Student: What is the phenylalanine on one of the target's helices, with several binder side chains gathered around it?

Tutor: It belongs to a largely nonpolar patch on a bacterial gluconate 2-dehydrogenase subunit 3 family protein. All structures and binding effects here are computed, not measured.

Student: The target sequence is MITIDDVRAQLAWVADTLIPSDKDLGMPSATEAGIVTELIPRALRARDDLSETFLNTLAELPADAPADPLGAIRGLGQPAFDMVTRMIAGAYFLNPAVTAALGYPGQEALRDTPDYDEIAEVTARVAARGPVYIPTPR

The starting minibinder is MSKFFAKNLLKQFDFIMNVILNDFKEENGDENYEEFSKQIRKEFRKALEKLIKKYEELYGDDD

Structure prediction before any mutation:
Amino acid sequence: MITIDDVRAQLAWVADTLIPSDKDLGMPSATEAGIVTELIPRALRARDDLSETFLNTLAELPADAPADPLGAIRGLGQPAFDMVTRMIAGAYFLNPAVTAALGYPGQEALRDTPDYDEIAEVTARVAARGPVYIPTPR
Amino acid sequence: MSKFFAKNLLKQFDFIMNVILNDFKEENGDENYEEFSKQIRKEFRKALEKLIKKYEELYGDDD
Repeated sequence: MITIDDVRAQLAWVADTLIPSDKDLGMPSATEAGIVTELIPRALRARDDLSETFLNTLAELPADAPADPLGAIRGLGQPAFDMVTRMIAGAYFLNPAVTAALGYPGQEALRDTPDYDEIAEVTARVAARGPVYIPTPR
Repeated sequence: MSKFFAKNLLKQFDFIMNVILNDFKEENGDENYEEFSKQIRKEFRKALEKLIKKYEELYGDDD
């Protein structure tokens, strides 16, 4: 059984190949956004039907990024390439720092619903008081 | 982001929304899910449109 830890190296270079740091867009790289440590685990839970296939596909890639990383990812074949890219895209946009960089205010804007008596209890759980944003201790 | 990734964001929109909404449901349960899913979809569309516009200003063929 392949776990995320088994393919951390592949995930890191694959994700950063697709989403490198881009200061002009104001977007972090995939790994800077926490895709390896936080976001992919969440995305695989959200689509656990794809978890085994996603991890097995990454395991086919070398641990060190090859000279042509995008070419290697495309070399997986079109269905695998499509699945890997959309999983990484889905995971990336889970990060509120990413959506904030786009001008999306995140869960706080969703929390300002007028039905405060019932929504206050649900909103407190939705906001999850703690982890609205993945901390970056680095 | 890579040009390939940026050009495929619209193609991937429904999948990305599925991930976001399933993650939201996992964290927050089913209460008011329909209302929140409408808002999340609306706000993500706005964010995606803004990203595409900014990408085109920087990289997208002189726009």

So that phenylalanine is the target's F93. How does the binder sit?

Tutor: It has two helices. The first runs along the target's A89, G90 and F93 toward R42, while the second meets F93, L102 and L25. Edits always name binder residues.

Student: Take I40W. In the second helix, I40 only grazes the target's Y104 and L110. Briefly, what happens to binding?

Tutor: No real effect is predicted, so the starting design stays the running best. W40 rests on the target's T99 and the pose shifts. The ring seems to find room without adding much.

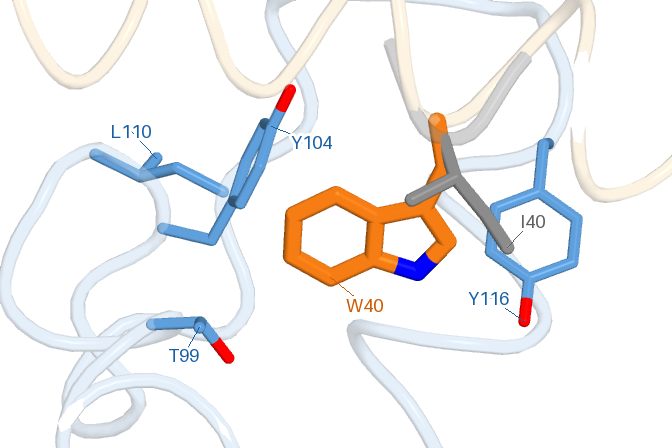
I40W near the target's T99, Y104 and L110, with the old side chain gray, the new one orange and target residues blue. Each close-up shows one of several predicted models, with close polar atoms joined by dashes; the text goes by what most predictions agree on, which may be fewer bonds.

Student: N18 hydrogen-bonds to the target's R47, and L51 lies against its L25 and L102. After N18R with L51V, does the binder attach better?

Tutor: No, it is predicted to attach far less well, and no reliable pose emerges. Arginine may repel R47, and valine may fall short of the leucines, but the two effects cannot be separated.

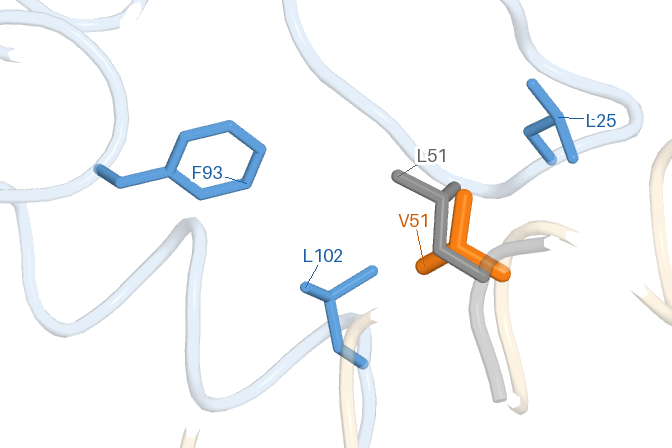
L51V, laid onto the earlier pose, with the target's L25, F93 and L102.

Student: A47, in the second helix, touches the target's L102. Does A47K improve on the running best?

Tutor: No, predicted binding is on a par. The pose moves, and K47 touches the target's L102 and G103. Lysine's hydrocarbon stem can probably stand in for alanine.

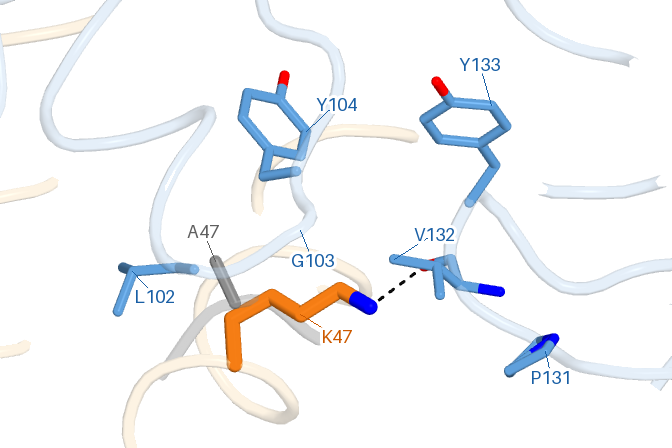
A47K beside the target's L102, G103 and Y104.

Student: Also in that helix, E43 leans on the target's Y104, and K50 just brushes its L102. Is E43M with K50N deleterious?

Tutor: Yes, severely so in the prediction, which cannot place the binder with confidence. Both edits remove a charge that might steady the helix, but the old contacts don't explain so large a loss.

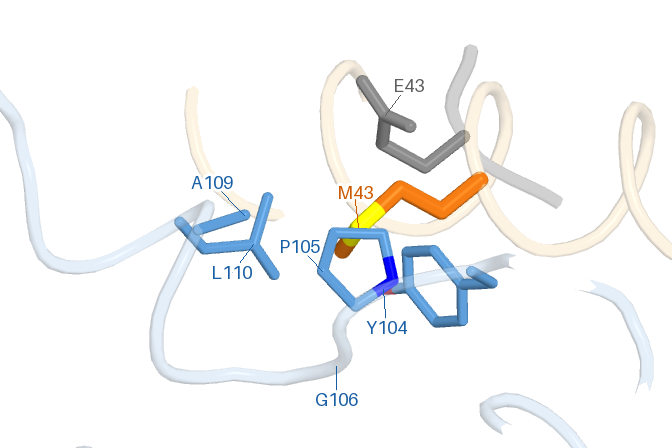
E43M, overlaid on the earlier pose, near the target's Y104, P105 and L110.

Student: In the first helix, F5 nestles against the target's L18, I19 and A89. D23 forms salt bridges with its R42 and R45 and touches L94. How do you rate F5K with D23Q?

Tutor: Most likely very harmful, as modelled, with no dependable pose. Lysine brings a charge to a nonpolar patch, and glutamine cannot form salt bridges. Either could be responsible.

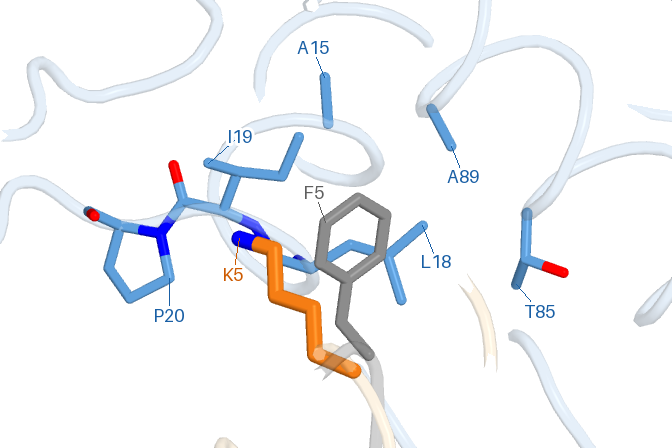
F5K, placed on the earlier pose, among the target's L18, I19 and A89.

Student: E31 sits in the loop between the binder's helices, with no lasting target contact. What does E31L do to binding?

Tutor: Essentially nothing, by prediction. L31 finds no steady partner either, so its nonpolar surface presumably goes unused.

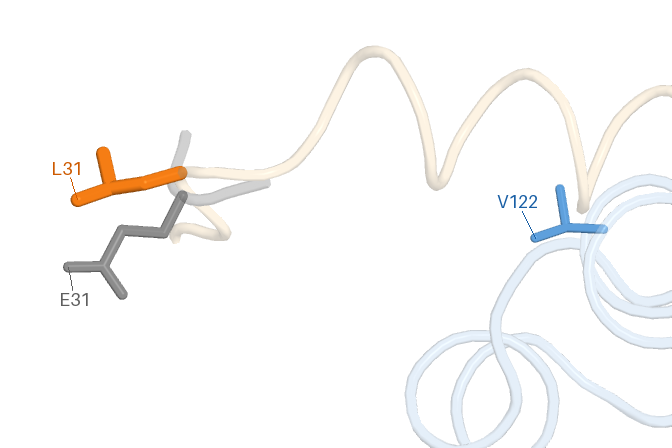
E31L with the target's V122.

Student: In the first helix, Q12 touches the target's R86, and V19 covers its A43, G90 and L94. With Q12W and V19I, does the binder hold on better?

Tutor: Yes, it is predicted to, and this variant becomes the running best. W12 spans the target's T85, R86 and A89, while I19 keeps valine's partners. The pose shifts, bringing the binder's F5 onto F93 and giving its M1 a backbone hydrogen bond with the target's P20. Larger nonpolar side chains plausibly fill the space over small target residues, though the credit belongs to the pair.

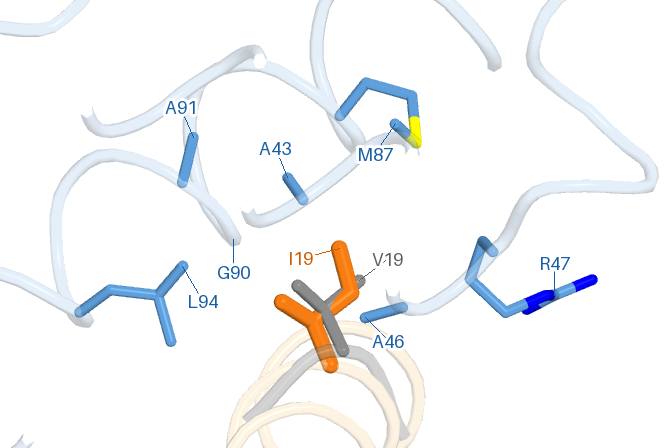
V19I facing the target's A43, G90 and L94.

Student: In the second helix, F36 touches the target's L110. Y59 hydrogen-bonds to its D22 and lies against D22 and L25. Does F36I with Y59H beat the running best?

Tutor: Yes, predicted binding improves, and both edits carry forward. I36 rests on the target's R111, and H59 keeps the bond to D22 while touching D24. The binder's I20 and I40 now reach the target's Q107, and its F24 reaches R111. Less bulk at position 36 may let that stretch of target settle closer, though histidine may contribute too.

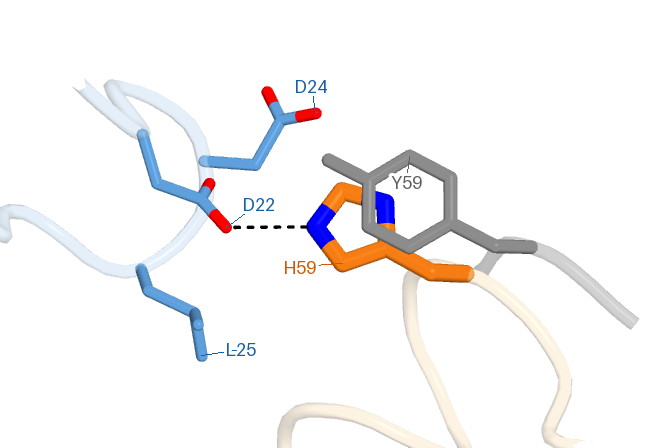
Y59H beside the target's D22, D24 and L25.

Student: W12 now covers the target's T85, R86 and A89. Does W12M hurt?

Tutor: No, it is computed to be neutral, and W12 stays. Methionine touches the same residues, which suggests that a long nonpolar side chain serves here even without a ring.

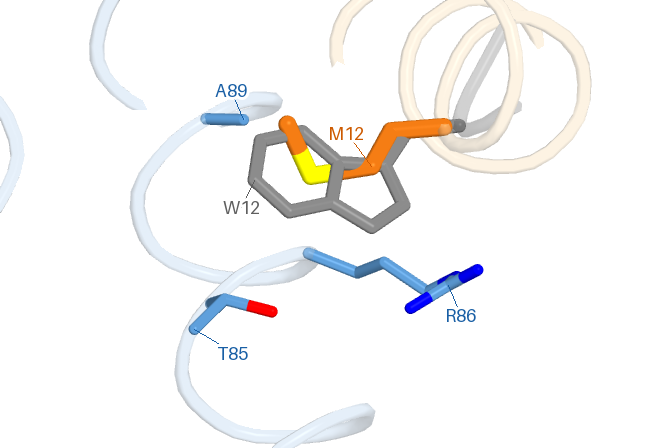
W12M over the target's T85, R86 and A89.

Student: I16 sits on the target's A89, G90 and F93, and I40 on its Q107 and L110. Your rating for I16Y with I40V?

Tutor: Harmful, the prediction suggests. Both keep their partners, but the binder's F5, W12 and I19 lose touch with the target's L18, A89 and M87, respectively. Tyrosine may wedge the first helix away, although valine's shorter reach could also matter.

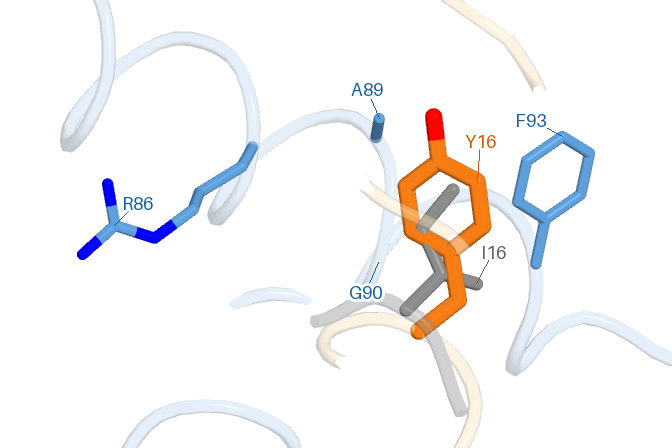
I16Y against the target's A89, G90 and F93.

Student: In the running best, D23 has a salt bridge to the target's R42 and touches its L94. In short, what does D23E do?

Tutor: It improves predicted binding and joins the running best. E23 keeps the salt bridge and leaves L94. The extra methylene may let the carboxylate meet R42 more comfortably, but the contacts alone don't show why it helps.

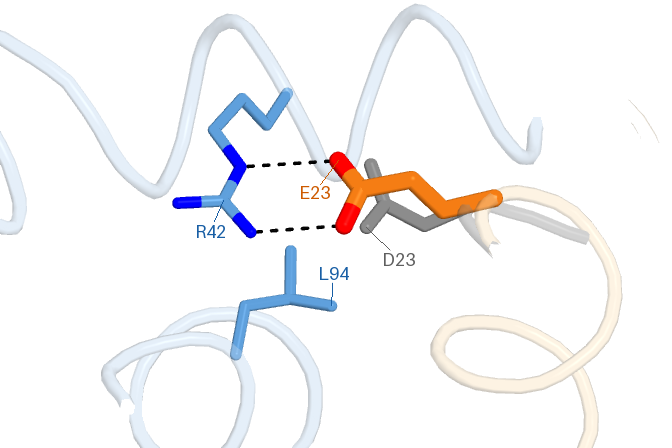
D23E with the target's R42 and L94.

Student: F44, in the second helix, touches the target's F93 and Y104. Does the binder attach better after F44M?

Tutor: No, about as before in the model, so F44 stays. M44 keeps Y104 and trades F93 for the target's T99. The binder's I20 and L51 pick up F93, perhaps compensating.

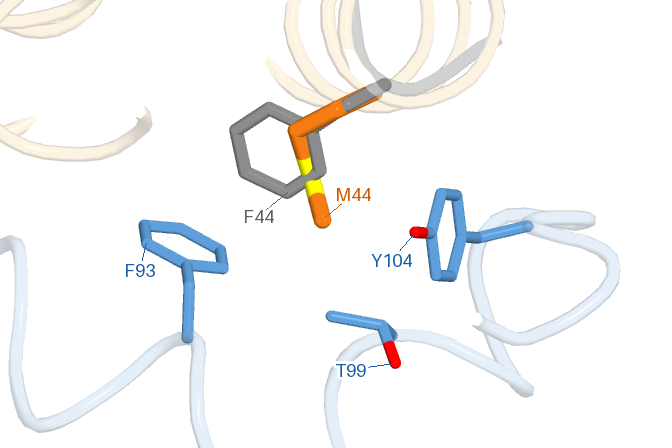
F44M among the target's F93, T99 and Y104.

Student: E27, in the first helix, starts out paired with the target's R45 but has no steady partner by now. How does E27K compare with the running best?

Tutor: Predicted binding is level, and E27 remains. K27 only skims the target's E108, so reversing the charge probably matters little this far out.

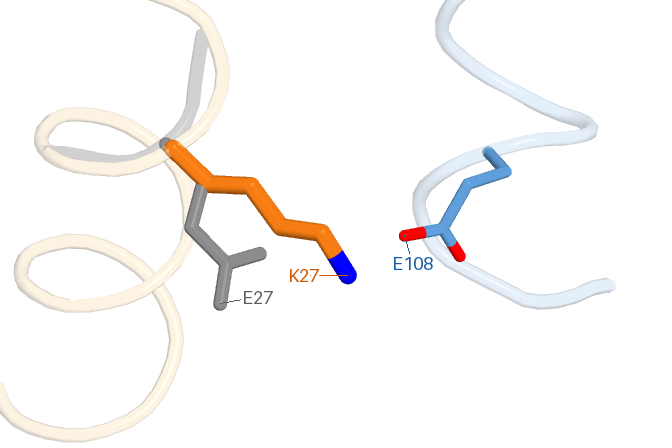
E27K near the target's E108.

Student: F4, early in the first helix, touches the target's L18, F81 and T85, and E23 pairs with its R42. Is F4Y with E23D detrimental?

Tutor: Yes, in the prediction. Y4 keeps only F81, and the binder's F5 loses L18. D23 keeps the salt bridge and regains L94. The hydroxyl may suit that mostly nonpolar spot poorly, but undoing the favorable D23E could explain the decline by itself.

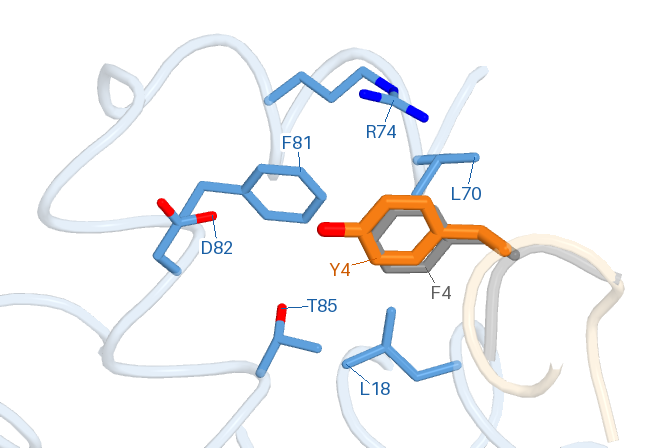
F4Y near the target's L18, F81 and T85.

Student: In the second helix, L51 meets the target's L25, M27 and L102, and L58 meets its D24 and L25. How would you rate L51F with L58K?

Tutor: Most likely neutral, as computed, so neither is kept. F51 has leucine's partners, suggesting room for a ring. K58 touches only L25, with no salt bridge to the nearby D24 to reward its charge.

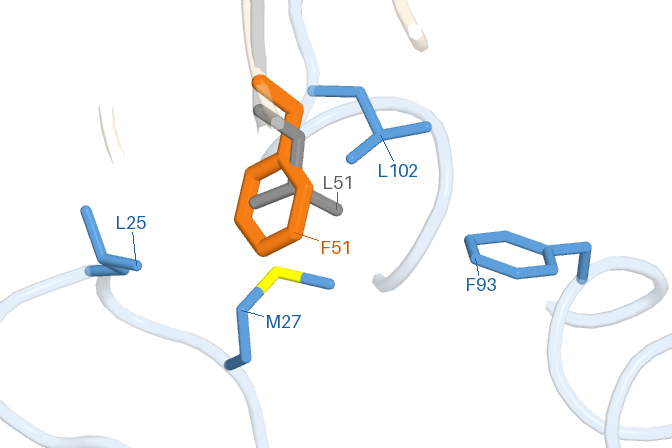
L51F with the target's L25, M27, F93 and L102.

Student: N22, in the first helix, touches the target's A46 and hydrogen-bonds to its backbone. F44 lies on its F93 and Y104. What is the effect of N22F with F44M?

Tutor: None to speak of is predicted, and the running best stands. F22 rests on A46 without the hydrogen bond, and M44 again touches T99 and Y104. The binder's N18 loses its bond to the target's R47, while its F15 gains R47 and its I19 gains A46. Since F44M alone is neutral, added packing may be offsetting the lost bonds.

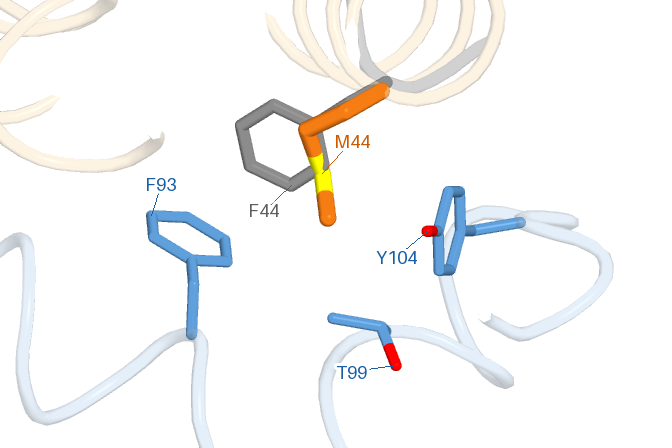
F44M, in the variant that also carries N22F, with the target's F93, T99 and Y104.

Student: Which design is best overall?

Tutor: The one carrying Q12W, V19I, D23E, F36I and Y59H. It is predicted to bind far better than the start, with a confidently modelled interface.

Its sequence is MSKFFAKNLLKWFDFIMNIILNEFKEENGDENYEEISKQIRKEFRKALEKLIKKYEELHGDDD

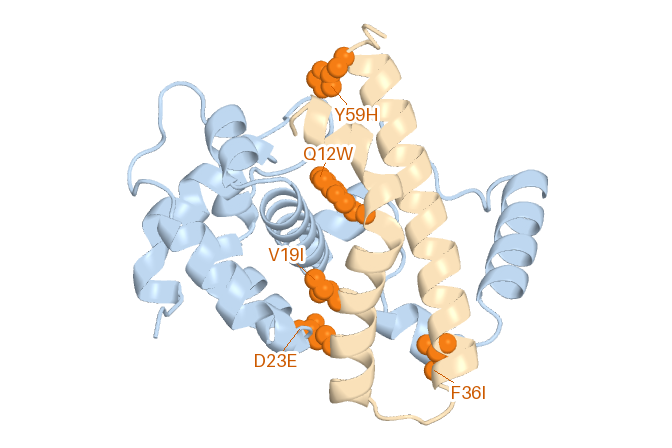
The final complex, with the target pale blue, the binder pale orange and the side chains that differ from the start as orange spheres.

Student: So what does this target want from a binder?

Tutor: The predictions favor a nonpolar first-helix face, with F4, F5, W12, F15, I16 and I19 covering the target's L18, its helix from F81 to L94, and A43. Position 12 takes tryptophan or methionine. On the second helix, I36 and I40 meet the target's Q107, L110 and R111, position 44 accepts phenylalanine or methionine near Y104, and position 51 accepts leucine or, apparently, phenylalanine against L25, M27 and L102.

Around that core, they favor glutamate over aspartate at binder position 23, facing the target's R42. The best design also keeps a hydrogen bond from position 59 to the target's D22. Edits at the outlying positions 27 and 31 offer no predicted gain.

The combinations to avoid most are F5K with D23Q, N18R with L51V, and E43M with K50N, followed by I16Y with I40V and F4Y with E23D. Those warnings apply to pairs, but together they suggest keeping charge out of the nonpolar core, preserving its close fit, and offering the target's arginines an acid or a hydrogen-bond acceptor.